Tuning a minibinder against cyclic pyranopterin monophosphate synthase

The starting design is a 70-residue minibinder that lays three helices against a bacterial target, cyclic pyranopterin monophosphate synthase. All structures and outcomes here are computed predictions, plausible but unverified by measurement.

Target sequence: MELSHVDENGAKMVDVGEKSATKRTAVARGEIKTKPETIILLTNKETPKGDVLNTARVAGIMAAKNTSSLIPMCHNVPLDNVKIEFEIGRDKVVVTATAVATYKTGVEMEALVAVSVASLTIYDMLKAVDKSMVIGEICLLKKEGGKSGIYERV

Starting binder sequence: SKKAIERILKRVAEGEEYDEIFEVEFDIDETEAMIENREKMPATEDNKDYIKGLKEALKRNKEKLKRLQQ

Here is the predicted structure of the unmutated complex.
Amino acid sequence: MELSHVDENGAKMVDVGEKSATKRTAVARGEIKTKPETIILLTNKETPKGDVLNTARVAGIMAAKNTSSLIPMCHNVPLDNVKIEFEIGRDKVVVTATAVATYKTGVEMEALVAVSVASLTIYDMLKAVDKSMVIGEICLLKKEGGKSGIYERV
Amino acid sequence: SKKAIERILKRVAEGEEYDEIFEVEFDIDETEAMIENREKMPATEDNKDYIKGLKEALKRNKEKLKRLQQ
Repeated sequence: MELSHVDENGAKMVDVGEKSATKRTAVARGEIKTKPETIILLTNKETPKGDVLNTARVAGIMAAKNTSSLIPMCHNVPLDNVKIEFEIGRDKVVVTATAVATYKTGVEMEALVAVSVASLTIYDMLKAVDKSMVIGEICLLKKEGGKSGIYERV
Repeated sequence: SKKAIERILKRVAEGEEYDEIFEVEFDIDETEAMIENREKMPATEDNKDYIKGLKEALKRNKEKLKRLQQ
């Protein structure tokens, strides 16, 4: 006795079509702790290696687009956009990445990779000035889309 | 890669702001490059699916660019 039989072509086709690809968004955050003097150089654009933040932004975006090459168990996800934003504190830079795709899998790893590589790029470009910097607190803040609903860090 | 970063930084050095239009243009350029590269690879089921997704993302980004340039 099976109660699950429904017009397989009709009902299941509509459900699959409506759920075959959805907008997926993930937000990740990290920070680089620095000396206050390092922040002053950064905000005055007195760094010898050029535009630190824009270089880090582009590096993070490119890394996110290539996440499957860096993280072996990640599949290729065709990204619409990765946006990287920086918040400059007195002794830190907060890095936030938002990844967006319309696809059948989420994009949280792409957001995390973007933050990680942007942070490493900031470290690399400032290390001659501040060897004490600490990259830390890399985490997922939010994800939405897909059947599992919304995740948001408390 | 390093070549893409240098291209972007050159544009900024030439006076372009890294704003939303710049960002979408970058997405379009990189997505077109990814499609071109993937079309040279074996036509496995996974590769075909990825290319299809990239083409759909490209279309959405071109539409977004048109809206931003009005």

The binder's first helix lies along a target helix around V58. From its second helix, F26 covers target V58, I61 and M62, while E23 and D27 pair with target K83 and K65, respectively. Its third helix follows target N76 through D80 and also reaches target Y103 and K104.

1. Binder S1 only grazes target M62, and binder T31, on the second helix, only grazes target K65. Do S1W and T31D together leave binding unchanged? No, predicted binding falls sharply, and the starting sequence remains the working design. The tryptophan rests on target A59, M62 and A63, the aspartate brushes target L79, and binder D49 loses its hydrogen bond to target Y103. The binder may sit differently, but neither mutation can be singled out.

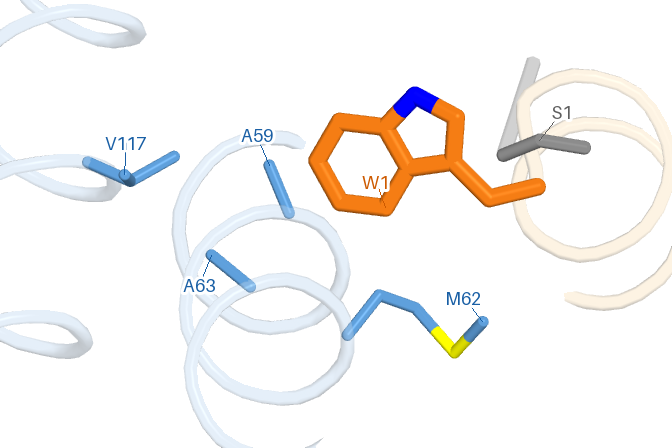
S1W is shown with target A59, M62, A63 and V117, with the old side chain gray, the new one orange and target residues blue. These views use one predicted model apiece and draw its polar contacts as dashes; the description keeps to bonds found in a majority of the models.

2. Binder D27, on the second helix, forms a salt bridge with target K65 and a hydrogen bond with target N81. Would D27Y make binding worse or better? Better, the prediction says, and the mutation is kept. The tyrosine lies against target I61, N81 and V82 and hydrogen-bonds to that valine's backbone, while binder Y18 gains contact with target N54. A ring that covers nonpolar surface and anchors its polar tip probably repays the lost charge pair.

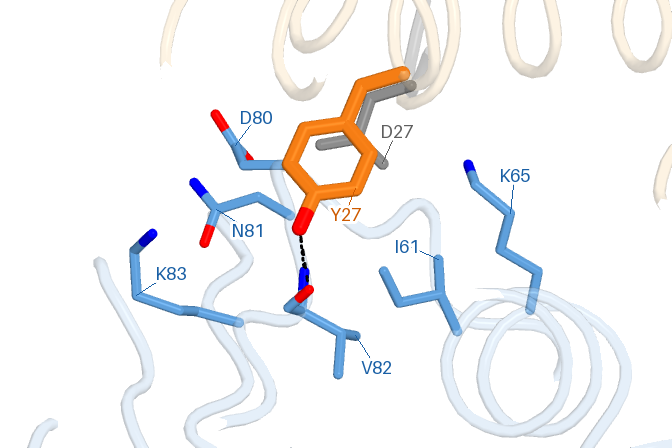
D27Y is shown with target I61, K65, D80, N81, V82 and K83.

3. Farther along that helix, binder M34 leans on target K65. How does M34W compare with the working design? It is predicted to underperform and is dropped. The tryptophan spans target M62, K65 and N66, but binder L9, Y18 and E30 lose contact with target V58, N54 and K65, respectively. Making room for the ring may disturb packing elsewhere.

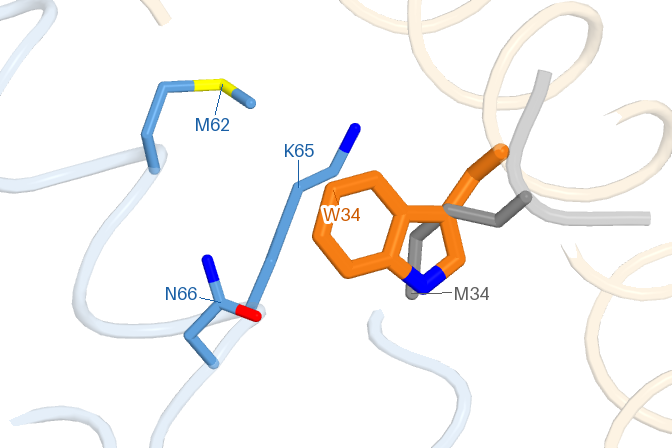
M34W is shown with target M62, K65 and N66.

4. On the binder's first helix, L9 touches target T55 and V58, while V12 hardly reaches target D51 and N54. Is it true that L9M with V12M changes binding very little? No, predicted binding improves, and both join the working design. Binder M9 retains only target T55, but binder M12 settles onto target N54 and V58, and binder E23 now meets target I61. The longer reach at position 12 may fill a gap, though the gain belongs to the pair.

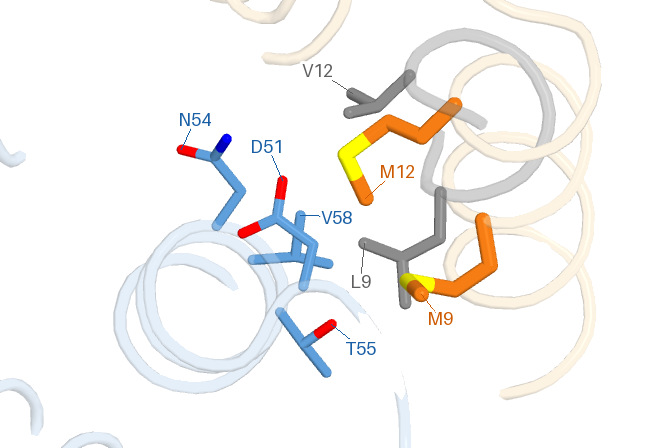
L9M and V12M are shown with target D51, N54, T55 and V58.

5. Binder D49, on the third helix, hydrogen-bonds to target Y103 and forms a salt bridge with target K104. Does D49V undermine the working design? No, the variant keeps pace in the prediction, though it is not adopted. Valine trades those polar bonds for packing against target Y103. The packing may compensate, or the bonds may be worth little in competition with water.

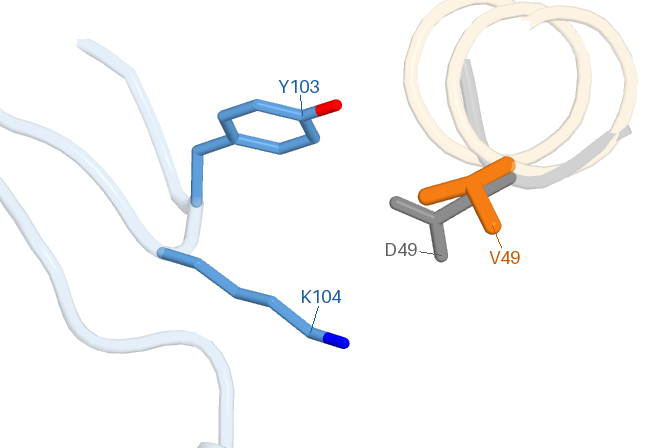
D49V is shown with target Y103 and K104.

6. Binder E30, on the second helix, rests on target M62 and K65, and binder Y50, on the third, covers target loop residues N76, V77 and P78. With E30Q and Y50F, which way would binding move? Downward, by prediction, so neither is kept. Both new side chains retain their partners. Binder R38 gains a hydrogen bond to target N76, and binder E23 parts from target I61. Losing the charge or the hydroxyl might matter, but the contacts offer no clear explanation.

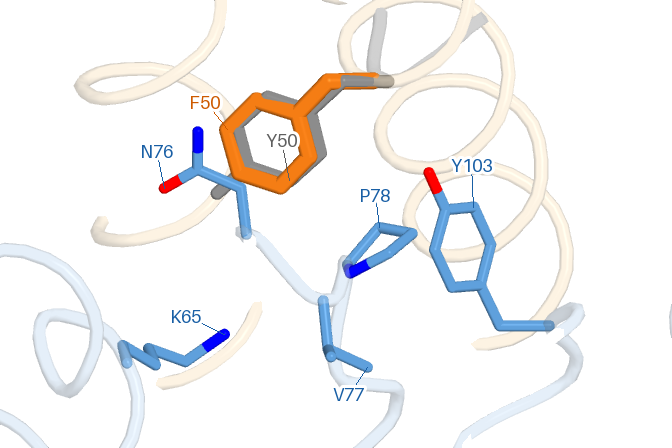
Y50F is shown with target K65, N76, V77, P78 and Y103.

7. Binder E30 still touches target M62 and K65, while R60, on the binder's third helix, forms a salt bridge with target D80. Do E30N and R60K leave binding unchanged? No, computed binding drops steeply, and the pair is discarded. The asparagine misses target K65. The lysine keeps the salt bridge, packs against target D80 and hydrogen-bonds to target T102, yet binder A57 loses touch with target D80. Either lost contact could contribute.

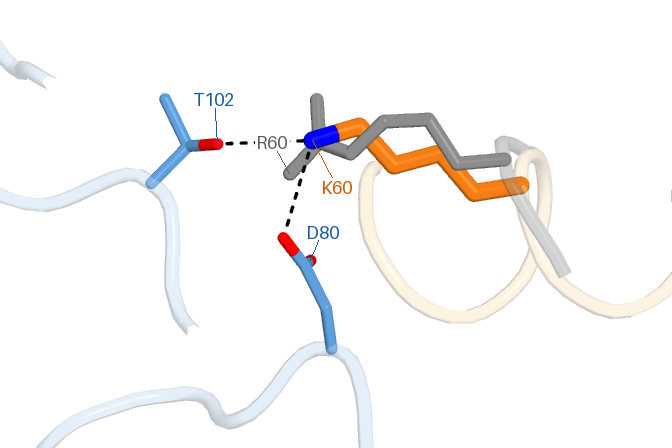
R60K is shown with target D80 and T102.

8. Binder R38, on the second helix, makes only glancing contact with target N76. Would R38Y make binding worse or better? Neither, as modelled, so the arginine stays. The tyrosine hydrogen-bonds to target N76, which perhaps does little more than replace a bond to water.

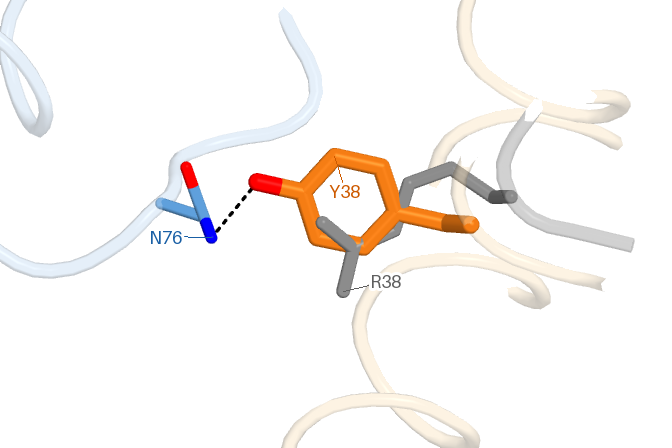
R38Y is shown with target N76.

9. Binder F26 sits on the nonpolar patch of target V58, I61 and M62, and binder R60 pairs with target D80. How does a variant with F26L and R60H compare with the working design? It is predicted to underperform badly and is set aside. Its placement on the target is too uncertain to describe new contacts. Leucine offers less surface than phenylalanine and histidine is usually uncharged, so either mutation might loosen an anchor.

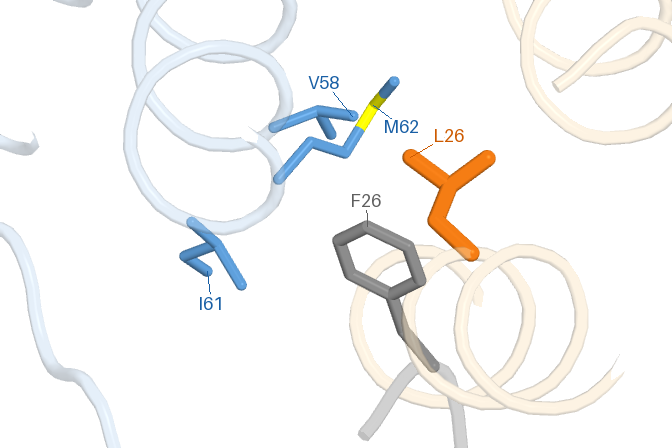
F26L is shown with target V58, I61 and M62.

10. In the working design, binder T31 now hydrogen-bonds to target K65. Is it true that T31V changes binding very little? No, predicted binding deteriorates greatly, and threonine stays. Valine scarcely reaches the lysine, although binder Y27 gains contact with target K65 and D80. Because valine is about the size of threonine, the missing hydroxyl is the likely cause.

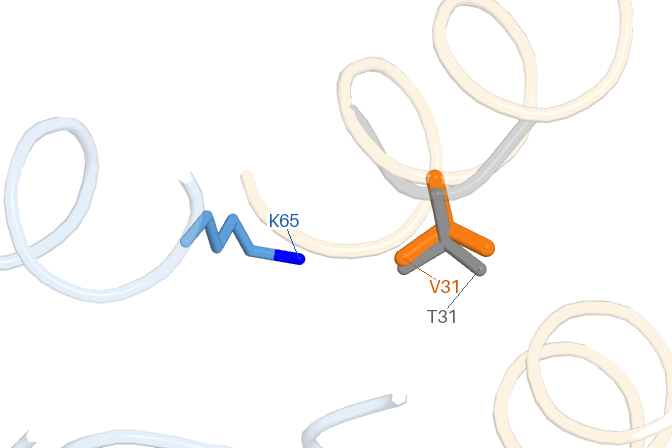
T31V is shown with target K65.

11. Y18, in a binder loop, lies against target N54 and R57, and binder T31 bonds to target K65. Do Y18S and T31W undermine the working design? Yes, severely in the prediction, and neither is carried forward. No reliable bound arrangement emerges. Removing the loop's ring could cost packing, and swapping a small hydroxyl-bearing residue for tryptophan could cause crowding, but these effects cannot be separated.

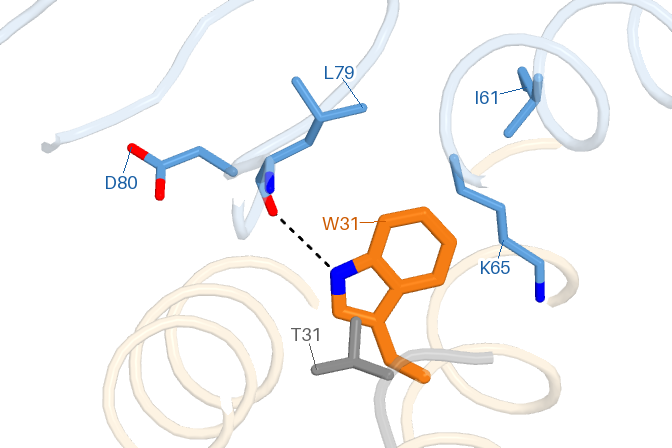
T31W is shown with target I61, K65, L79 and D80.

12. Binder E30 lies against target M62 and K65 without forming a salt bridge. If the working design acquires E30S, which way would binding move? Upward, by prediction, and the mutation is adopted. Serine keeps both neighbours and adds a hydrogen bond to target K65, while binder M9 regains target V58. A short side chain probably suits this spacing, placing its hydroxyl where the lysine can use it.

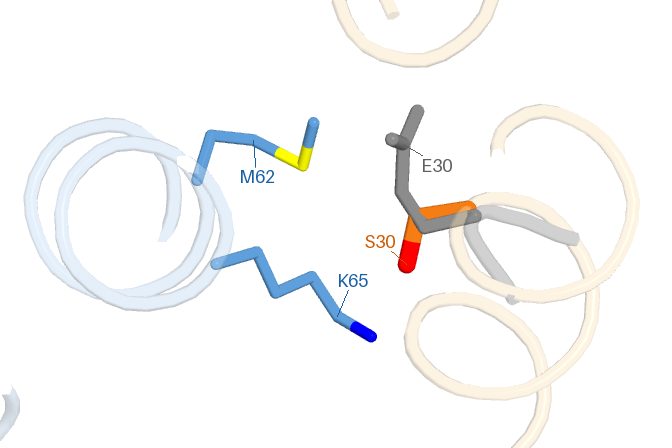
E30S is shown with target M62 and K65.

13. On the binder's third helix, D49 bonds to target Y103 and K104, and R60 pairs with target D80. Do D49E and R60Y leave binding unchanged? No, expected binding goes far down, and both are rejected. Glutamate keeps the salt bridge to target K104 but loses the hydrogen bond to target Y103. Tyrosine merely rests against target D80, which binder A57 no longer touches. Either lost polar bond might be responsible.

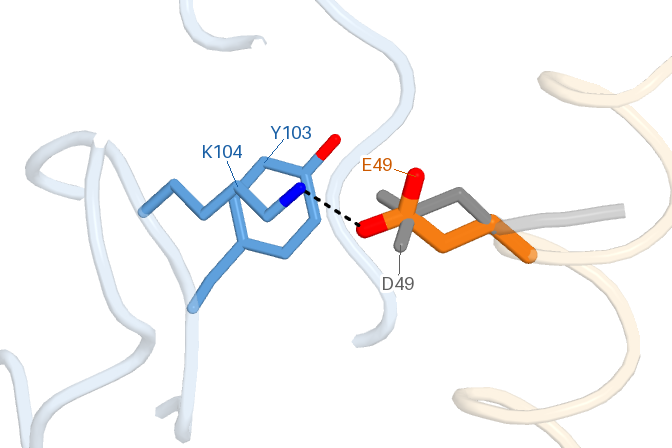
D49E is shown with target Y103 and K104.

14. Now consider only binder R60, the salt-bridge partner of target D80. Would R60Y alone make binding worse or better? Far worse, as computed, so arginine remains. The neutral ring again touches target D80 without pairing with its charge, and binder A57 again loses that contact. This mutation is enough for a large loss without D49E, which suggests that the charge pair and the close fit beside it matter.

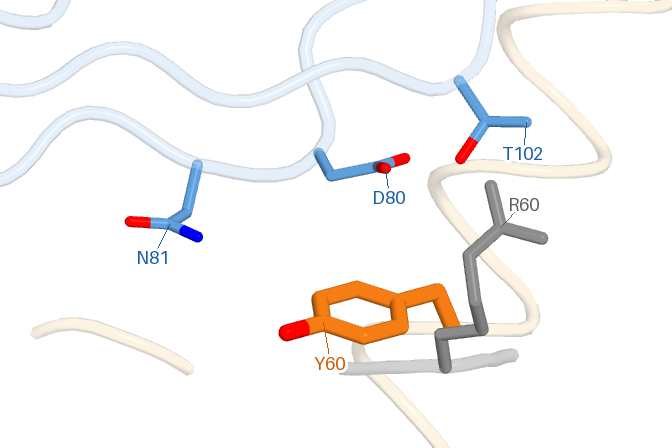
R60Y is shown with target D80, N81 and T102.

15. Binder S30 touches target M62 and K65 and hydrogen-bonds to the latter. How does S30W compare with the working design? It is expected to underperform, and serine is retained. Tryptophan touches the same residues without the hydrogen bond, and binder F26 loses target M62. The added bulk probably interferes with that neighbouring ring's packing.

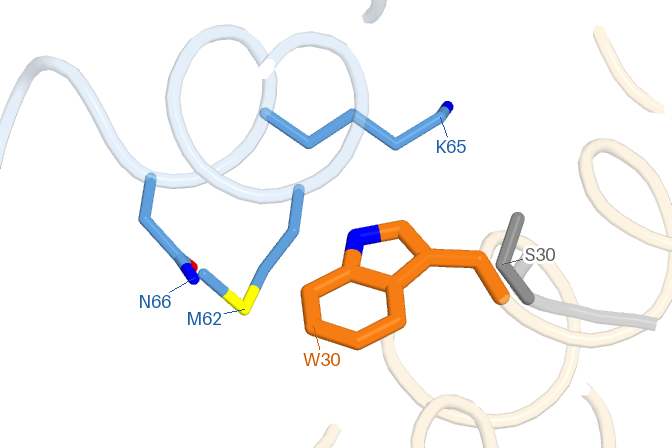
S30W is shown with target M62, K65 and N66.

16. Binder L54, on the third helix, sits against target P78. Is it true that L54R changes binding very little? No, modelled binding deteriorates sharply, and leucine stays. Arginine still touches the proline, and binder Y27 gains a backbone hydrogen bond with target K65. However, binder Y50 loses target V77 and P78, and binder M9 loses target V58. A long, charged side chain seems to unsettle the nonpolar packing on this loop.

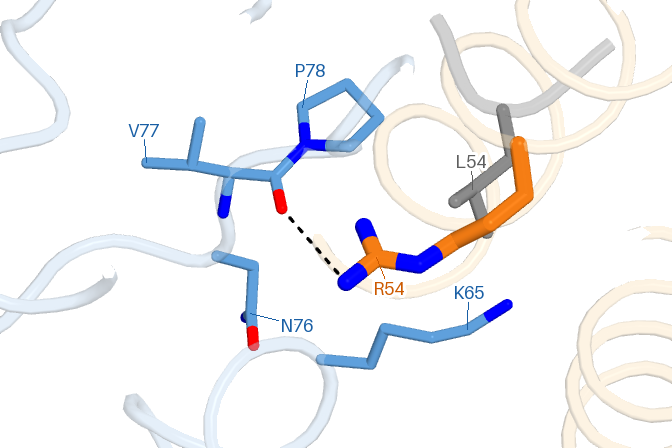
L54R is shown with target K65, N76, V77 and P78.

The best design overall is variant 12, which carries L9M, V12M, D27Y and E30S and is predicted, with a confidently modelled interface, to bind far better than the start.

Final binder sequence: SKKAIERIMKRMAEGEEYDEIFEVEFYIDSTEAMIENREKMPATEDNKDYIKGLKEALKRNKEKLKRLQQ

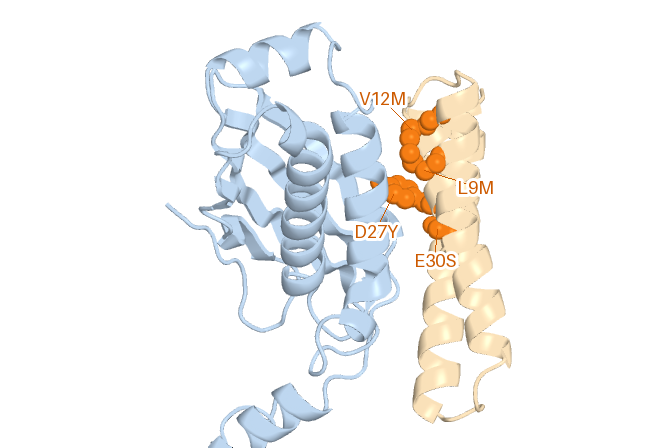
The final complex is shown with the target pale blue, the binder pale orange and the mutated side chains as orange spheres.

What does this target want from a binder? The predictions favor nonpolar cover for the target helix around V58, I61 and M62, supplied by binder F26 and the jointly introduced M9 and M12. They also favor tyrosine at binder position 27, reaching from that helix to the backbone of target V82. Beside target K65, they prefer small hydroxyl-bearing residues, binder S30 and T31. On the binder's third helix, they favor keeping Y50 and L54 against the loop around target P78, and R60 paired with target D80.

Binder positions 38 and 49 appear more forgiving, accepting tyrosine and valine, respectively. The predictions argue against tryptophan at binder position 30 or 34, removing the hydroxyl at 31, arginine at 54 and a neutral ring at 60. A new contact is best judged alongside whatever the rest of the interface gives up for it.